Substitutions in a minibinder directed at a staphylococcal Mga protein

The target was the Mga helix-turn-helix domain-containing protein of Staphylococcus, or possibly one domain of it.

Target sequence: MLIDKLEDYSIQIAELNRRKIRRQIEHLLKNVNLPSPLQHEFYKSQKAYILRVHIQKQALPYLLSFLSFHRITIYQVIRTKFENELFAIDQLAHIERRFDFYIDGLTDPFIKDKVIEVLHQGTKLQMKYTLRKNVLSLTSTLEDVGAILSLLSRHHIDIYQAYAPSQPQAHITRIS

Starting binder sequence: MTQEEFLKELQEIAKKFPGGSSLAFLNELDELSKQKLSPEELAKIVEQMGKDGYYKSREEAELVKAVLDRFIKENSN

A model of the two together, with the target as the first chain:
């Protein structure tokens, strides 16, 4: 009775436009040890290059950790069916925005304390963040969020989604 | 307690707490089983894995701690 459902996840990865990086990732995906075979696809969506994976929800955090250990920078992760809710990042990379990290087990004080310790030791600043249910919310630039996601993933924090949730600019850009 | 028995007990513990961190733990334990390590080296590695975040819960951490303490005691002078 341990059958996990396979789901599609969209992963925004730095420099994915480069063929060398895509080839490196394909090699890594071939060698990652997962409970089920991994299916993947690269494509460009709007203004971002995306790695889509078909993977068990419980295995996704391990994949993120594995990629992070191999120096692949991940900016956002979301269920593919909600991919259109991602904001366009091309001109806002330096602007601080709220990012939500969905972390399995965050309501458990054991995991919560670990996340707090990792953030405190691994970042050099007074970071404004909140912890509510299974969500860690913090304000960061896109440049810095990749480092924060890598830090959390390398400490095996089970992240299953990570993205900026609001997109108020979408309404403004469509007025004409 | 032999190294083989130690690693098997840890693997059984990790299997009880499914998730990404537990999958990472299982994969690292499998790699350790392929190496020739002294009990001191192995114990240090497993202790560090806990600090690196491999445990899914306090319950898992406590179970691993108990096995680790037994391994250290039985392999000490």
């Amino acid at each position: 009775m341990l059958i996990d459902k396979l789901e599609d996840y969209s992963i925004q990865i730095a420099e994915l436009n480069r063929r060398k990086i895509r080839r490196q990732i394909e090699h890594l995906l071939k060698n990652v040890n997962l409970p089920s075979p991994l299916q993947h696809e690269f494509y460009k969506s709007q203004k971002a290059y995306i790695l889509r994976v078909h993977i068990q929800k419980q295995a996704l955090p391990y994949l993120l950790s594995f990629l992070s250990f191999h120096r692949i920078t991940i900016y956002q992760v979301i269920r593919t069916k909600f991919e259109n809710e991602l904001f366009a990042i091309d001109q806002l990379a330096h602007i601080e925005r709220r990012f939500d990290f969905y972390i399995d087990g965050l309501t458990d004080p054991f995991i919560k304390d670990k996340v707090i310790e990792v953030l405190h030791q691994g970042t050099k600043l007074q970071m404004k963040y909140t912890l509510r249910k299974n969500v860690l919310s913090l304000t960061s630039t896109l440049e810095d969020v990749g480092a924060i996601l890598s830090l959390l993933s390398r400490h095996h924090i089970d992240i299953y989604q990570a993205y900026a949730p609001s997109q108020p600019q979408a309404h403004i850009t469509r007025i004409s | 307690m032999t190294q083989e028995e130690f690693l098997k007990e840890l693997q059984e513990i990790a299997k009880k707490f499914p998730g990404g961190s537990s999958l990472a733990f299982l994969n690292e334990l499998d790699e350790l089983s392929k190496q020739k390590l002294s009990p001191e080296e192995l114990a240090k590695i497993v202790e560090q894995m806990g600090k690196d975040g491999y445990y899914k819960s306090r319950e898992e951490a406590e179970l691993v701690k108990a096995v680790l303490d037994r391994f250290i005691k039985e392999n000490s002078n």

All structures, and all judgments of whether binding rose, fell or held, were computed rather than measured.

1. Changing binder leucine 23 to tryptophan led to a predicted loss of binding relative to the starting design, the first parent. From the binder's second helix, Leu23 had rested against Pro35, Ala59 and Tyr62 of the target, whereas the variant could not be placed reliably. This hydrophobic patch probably accommodated a branched aliphatic side chain more readily than a broad, rigid indole. The parent was retained.

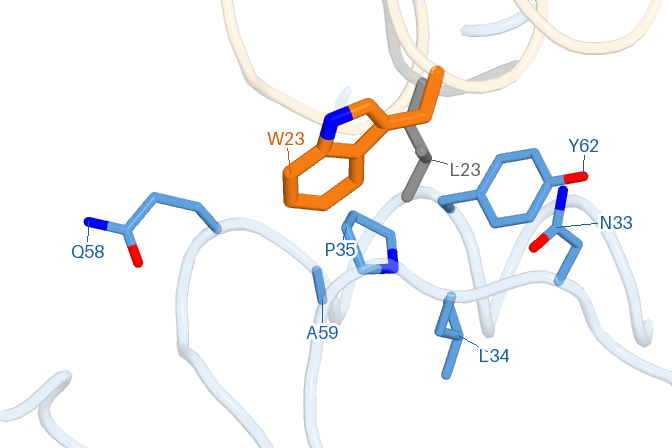
Leucine 23 to tryptophan near target Pro35, Ala59 and Tyr62, with the old side chain in gray, the new one in orange and target residues in blue. In every panel, a dashed line is a polar contact in that particular model; the text counts only contacts that most of the models share.

2. Taken on its own, glutamate 9 to lysine appeared roughly neutral for predicted binding. Neither residue at this position in the binder's first helix kept up a contact with the target, which probably explains why reversing the charge mattered so little. The substitution was not kept.

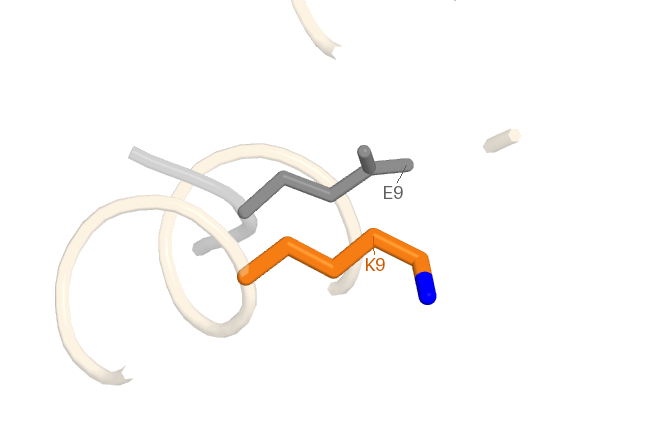
Glutamate 9 to lysine, with no target residue near enough to be drawn.

3. Serine 21 to alanine, glutamate 28 to alanine and lysine 56 to tyrosine together made the binder superior to the parent in predicted binding. In the second helix, Ser21 had hydrogen-bonded to target Asp158, which Ala21 only grazed, while position 28 lay off the interface throughout. Loop residue 56 exchanged salt bridges with target Asp104 and Asp158 for packing against target Ile111. Binder Ala24 also gained contact with target His156, although binder Tyr55 and Ala61 ceased to pack against target Phe110. Burying nonpolar surface may have outweighed the lost polar bonds, but no substitution could be credited individually. This design became the parent.

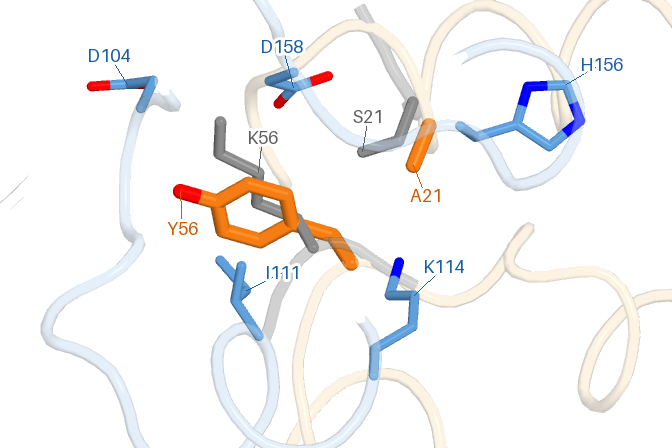
Lysine 56 to tyrosine and serine 21 to alanine, shown with target Asp104, Ile111, His156 and Asp158.

4. For aspartate 52 to histidine, tyrosine 54 to serine and arginine 58 to methionine, the computed verdict was much weaker binding. In the parent, Asp52 at the end of the third helix had skimmed target Arg154, His155 and His156. Loop residue Tyr54 had both stacked against and hydrogen-bonded to target His156, and Arg58 in the fourth helix had lain against target Phe110. No dependable complex emerged. Losing the tyrosine ring was a plausible cause, though it was not tested separately.

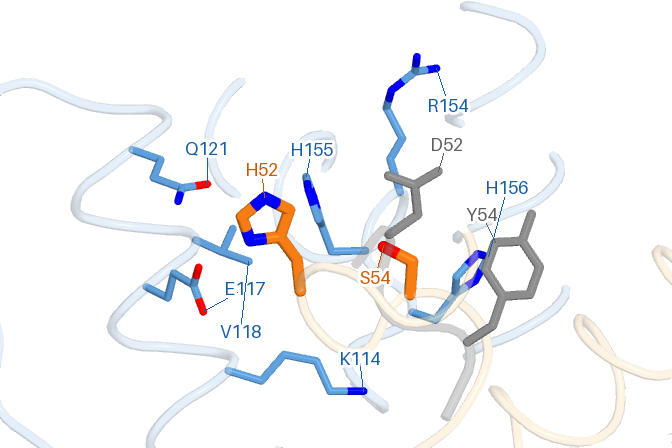
Aspartate 52 to histidine and tyrosine 54 to serine, overlaid on the parent's pose near target Arg154, His155 and His156.

5. With alanine 24 to phenylalanine, asparagine 27 to aspartate and serine 57 to tryptophan, predicted binding suffered severely. Binder Ala24 had fitted against target Tyr62 and His156, Asn27 had formed hydrogen bonds with target Asn33 and Tyr62, and loop residue Ser57 had just reached target Phe110. The variant's position on the target was unresolved. A ring may have crowded position 24, and aspartate lacks the amide with which asparagine donates hydrogen bonds.

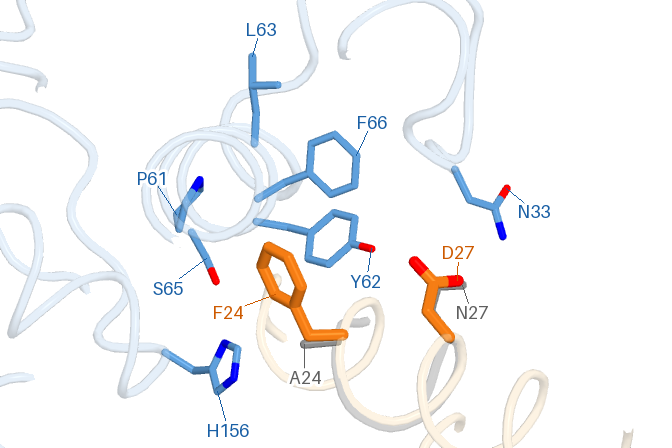
Alanine 24 to phenylalanine and asparagine 27 to aspartate, overlaid on the parent's pose beside target Asn33, Tyr62 and His156.

6. Modelled binding by the variant combining glycine 19 to arginine, leucine 23 to methionine and lysine 51 to arginine trailed far behind the parent's. Binder Leu23 had sat against target Pro35 and Tyr62. Loop residue Gly19 had only brushed target Gln58 and Asp158, as had Lys51, in the third helix, target His155. No credible arrangement was found. Bulk at position 19 or a more flexible side chain at position 23 could have been responsible.

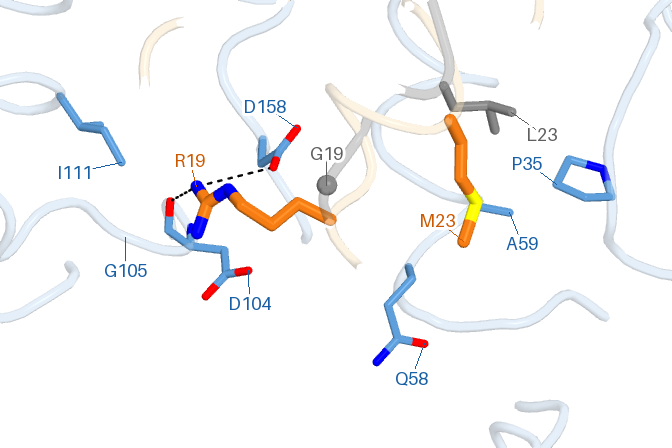
Leucine 23 to methionine and glycine 19 to arginine, shown with target Pro35, Gln58, Ala59 and Asp158.

7. The joint consequence of alanine 21 to proline, tyrosine 56 to histidine and arginine 58 to tyrosine was a large predicted loss in complex formation. Binder Ala21 had bordered target His156 and Asp158, while Tyr56 and Arg58 had covered target Ile111 and Phe110, respectively. The variant had no well-defined binding mode. Proline removes the backbone NH, and histidine offers isoleucine a smaller, more polar ring, but the individual effects could not be separated.

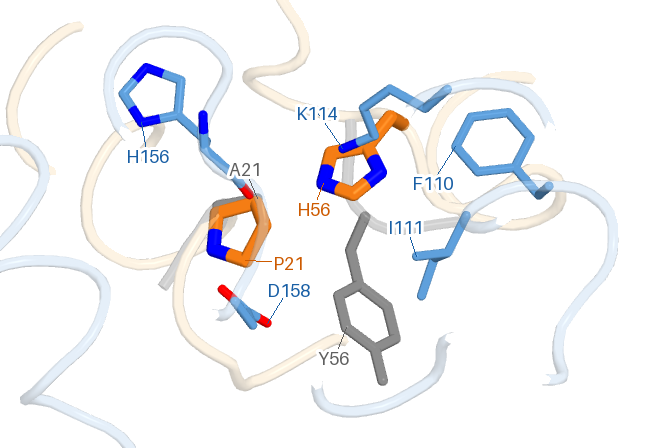
Tyrosine 56 to histidine and alanine 21 to proline, overlaid on the parent's pose near target Ile111, His156 and Asp158.

8. By itself, glycine 19 to serine appeared to favor binding in the model. Like the glycine, Ser19 made only glancing contact with target Gln58 and Asp158, so the contacts did not explain the gain. A small side chain may have steadied the loop leading into the binder's second helix. The design replaced the parent.

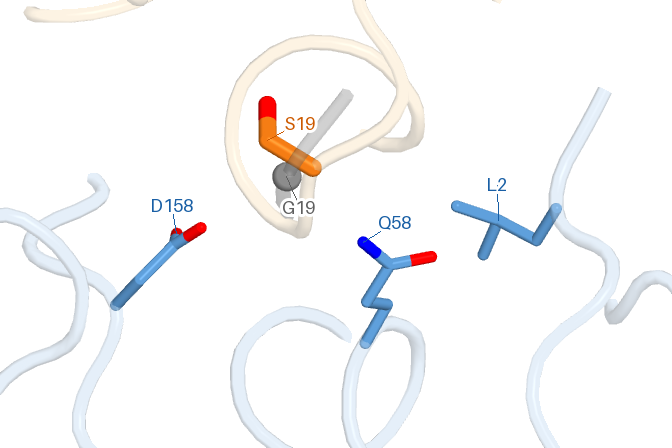
Glycine 19 to serine, shown with target Leu2, Gln58 and Asp158.

9. In terms of predicted binding, proline 18 to phenylalanine made the binder inferior to the parent. Pro18 had lain at the fringe of target Met1, Leu2 and Gln58, and the phenyl ring settled against Leu2 and Gln58. The added packing thus brought no net benefit, perhaps because the binder loop lost the rigidity of proline. The substitution was discarded.

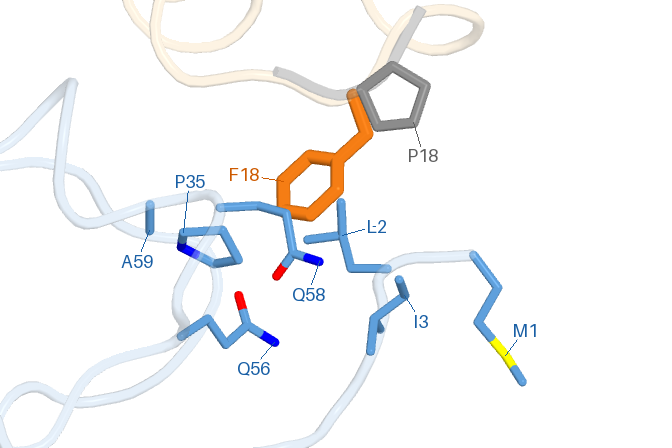
Proline 18 to phenylalanine, shown with target Met1, Leu2 and Gln58.

10. The computed verdict on alanine 21 to leucine was a marked worsening of binding. In this parent, the backbone of Ala21 was hydrogen-bonded to target Asp158, whereas the leucine variant could not be positioned with any certainty. Such a bond requires a close approach, which a larger side chain probably obstructed. This would also fit the earlier acceptance of serine and alanine here.

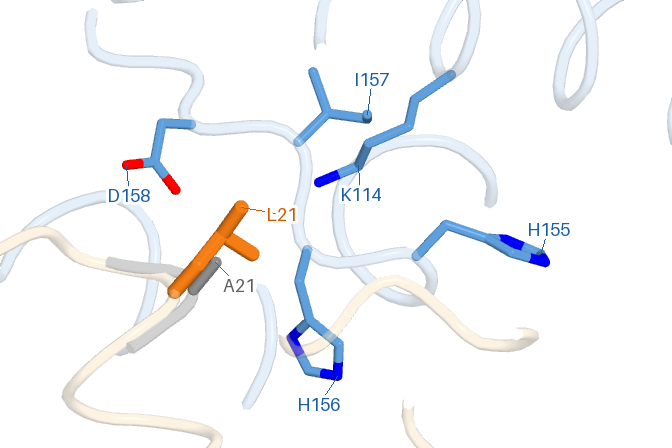
Alanine 21 to leucine, overlaid on the parent's pose near target His156, Ile157 and Asp158.

11. With lysine 15 to glutamate, tyrosine 55 to phenylalanine and serine 57 to asparagine, predicted binding improved. Position 15, in the first helix, remained marginal to target Met1. Loop residue Tyr55 had been only loosely associated with target Phe110 and Lys114, whereas Phe55 formed a backbone hydrogen bond to Lys114, as the tyrosine had in the starting design. Binder Asn57 lightly met target Asp108 as well as Phe110. The loop may have become better seated, although the responsible substitution was not isolated. All three were carried forward in the new parent.

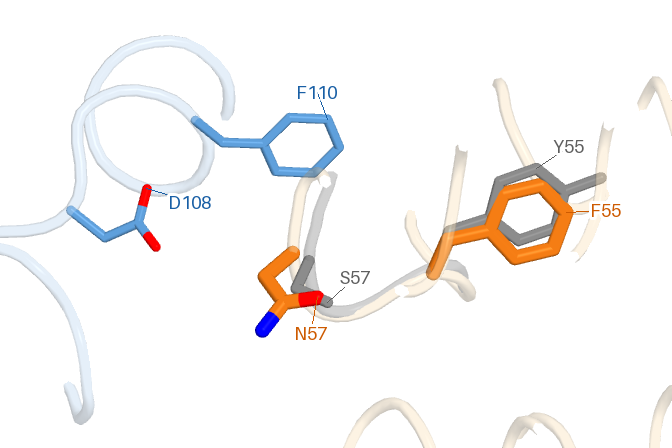
Tyrosine 55 to phenylalanine and serine 57 to asparagine, shown with target Asp108 and Phe110.

12. Binding by the glycine 53 to threonine variant was predicted to fall far short of the parent's. The backbone of Gly53, just after the third helix, had accepted a hydrogen bond from target Lys114, and the variant yielded no trustworthy complex. Glycine permits backbone angles that are unfavorable for a β-branched residue, so threonine may have distorted the turn or simply lacked room.

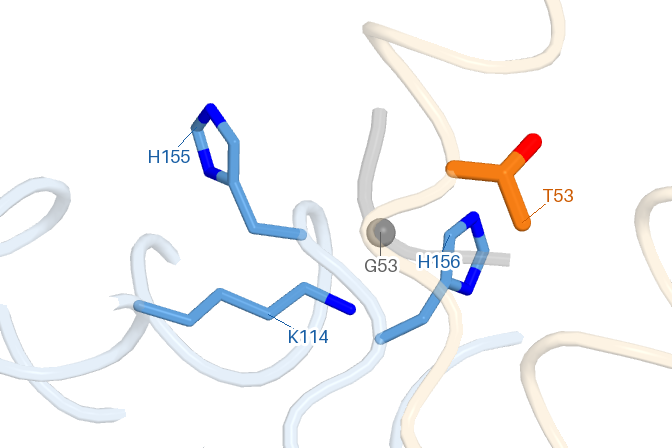
Glycine 53 to threonine, shown with target Lys114, His155 and His156.

13. Alanine 24 to valine resulted in a large loss of predicted binding. The alanine methyl group had nestled against target Tyr62 and His156, and with valine no settled arrangement was obtained. The space by these rings was probably too tight for even a modest enlargement, in keeping with the design that contained phenylalanine here. Valine is also less suited to a helix.

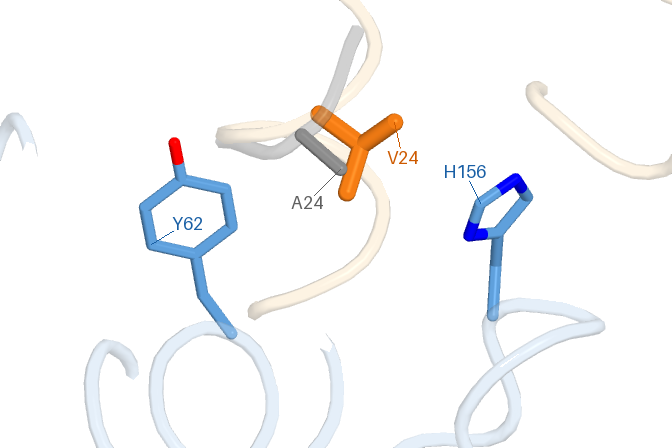
Alanine 24 to valine, shown with target Tyr62 and His156.

14. Considered alone, serine 19 to asparagine appeared to disfavor modelled binding strongly. The slight contact of Ser19 with target Gln58 and Asp158 disappeared, Asn19 found no lasting partner, and the binder shifted on the target. Together with the glycine, serine and arginine designs, this suggested that the position accepted only small residues.

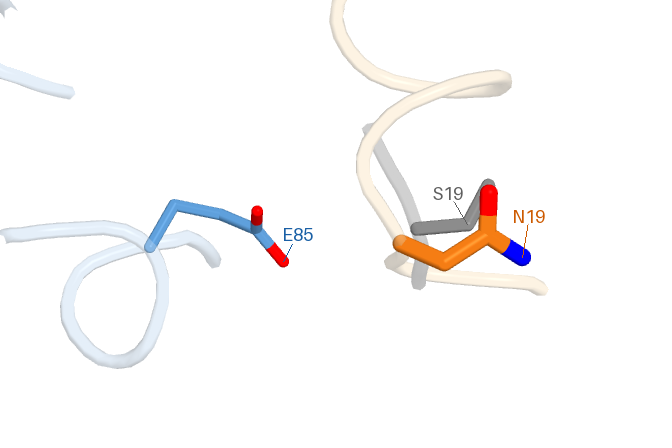
Serine 19 to asparagine near target Glu85, with the parent superposed on the variant's pose.

15. As to predicted binding, asparagine 27 to glutamine left the binder far inferior to the parent. Both residues hydrogen-bonded to target Asn33 and lay against Asn33 and Tyr62, so the contacts did not account for the difference. The additional methylene group may have strained the geometry or added flexibility.

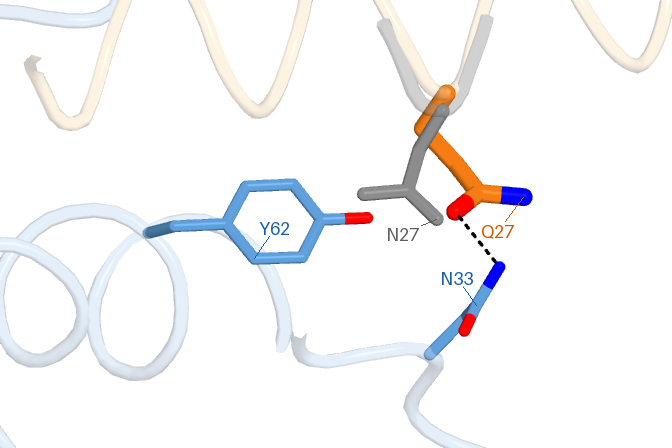
Asparagine 27 to glutamine, shown with target Asn33 and Tyr62.

16. For alanine 21 to tyrosine, glycine 53 to isoleucine and arginine 58 to isoleucine, the computed verdict was greatly diminished binding. The backbones of binder Ala21 and Gly53 had bonded to target Asp158 and Lys114, respectively, and Arg58 had leaned on target Phe110. The variant could not be placed convincingly. Enlarging either position 21 or position 53 alone had already been costly, so little could be inferred about position 58.

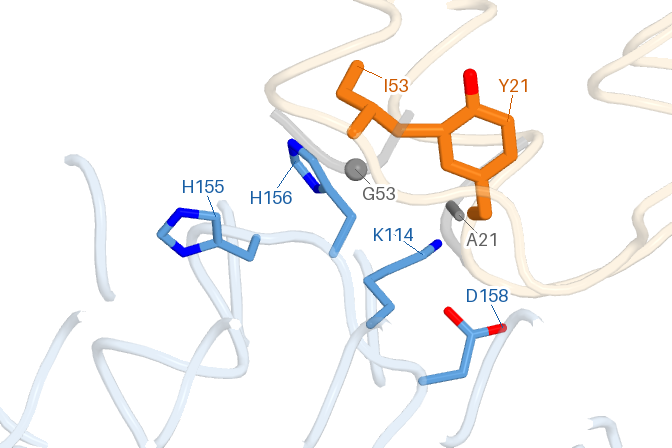
Alanine 21 to tyrosine and glycine 53 to isoleucine, overlaid on the parent's pose near target Lys114, His156 and Asp158.

17. With leucine 23 to alanine, asparagine 27 to aspartate and alanine 61 to methionine, predicted binding suffered heavily. The binder adopted a different pose, in which residue 23 left target Pro35, Ala59 and Tyr62 for Phe66, and residue 27 left target Asn33 and Tyr62 to hydrogen-bond with His70. In the fourth helix, Ala61 had packed against target Phe110, but Met61 had no stable partner. Removing both the leucine and the amide probably weakened the anchoring of the second helix.

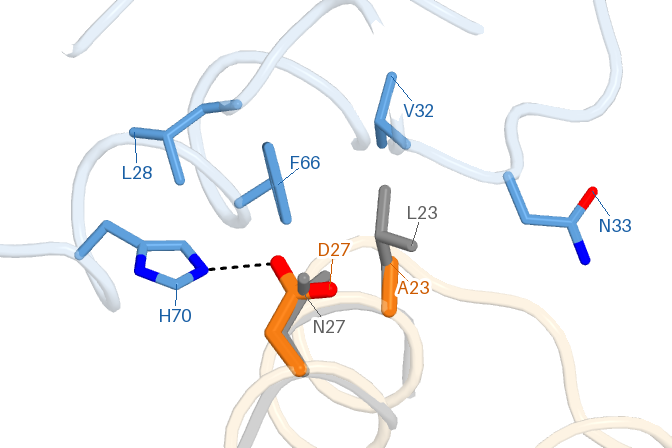
Leucine 23 to alanine and asparagine 27 to aspartate near target Asn33, Phe66 and His70, with the parent superposed on the variant's pose.

The best design overall was design 11, which had a well-defined modelled interface and was predicted to bind far better than the starting binder. It carried Glu15, Ser19, Ala21, Ala28, Phe55, Tyr56 and Asn57.

Final binder sequence: MTQEEFLKELQEIAEKFPSGASLAFLNALDELSKQKLSPEELAKIVEQMGKDGYFYNREEAELVKAVLDRFIKENSN

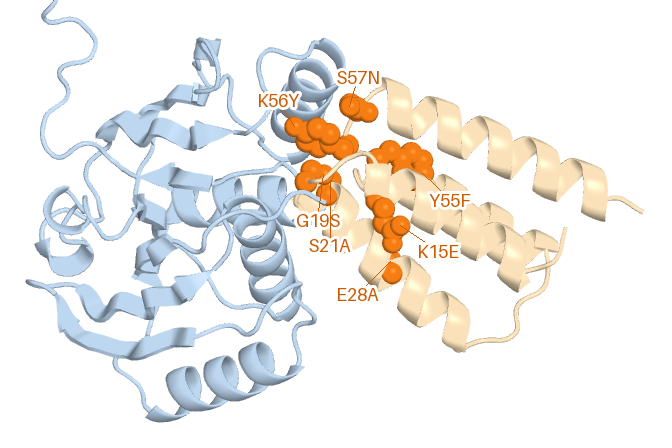
The final complex, with the target in pale blue, the binder in pale orange and side chains that differ from the start as orange spheres.

The predictions favored a binder that engaged this target through two regions. In the second helix, they favored leucine at position 23 against target Pro35, Ala59 and Tyr62, alanine at 24 against target Tyr62 and His156, and asparagine at 27 beside target Asn33. Small residues were preferred at the start of this helix, where the backbones of binder Gly20 and Ala21 bonded to target Asp158 and that of Gly20 also to target Gln58. Proline at 18 and serine at 19 suited the preceding loop.

In the second region, the predictions favored glycine at 53, whose backbone joined that of binder Phe55 in bonding to target Lys114. The best design also placed Tyr54 on target His156, Tyr56 on target Ile111 with a hydrogen bond to Asp104, and Arg58 and Ala61 on target Phe110, although these side chains were varied only in combination. The changes most clearly disfavored were larger residues at binder positions 19, 21, 24 and 53, aromatic replacements for Pro18 or Leu23, and a longer amide at 27.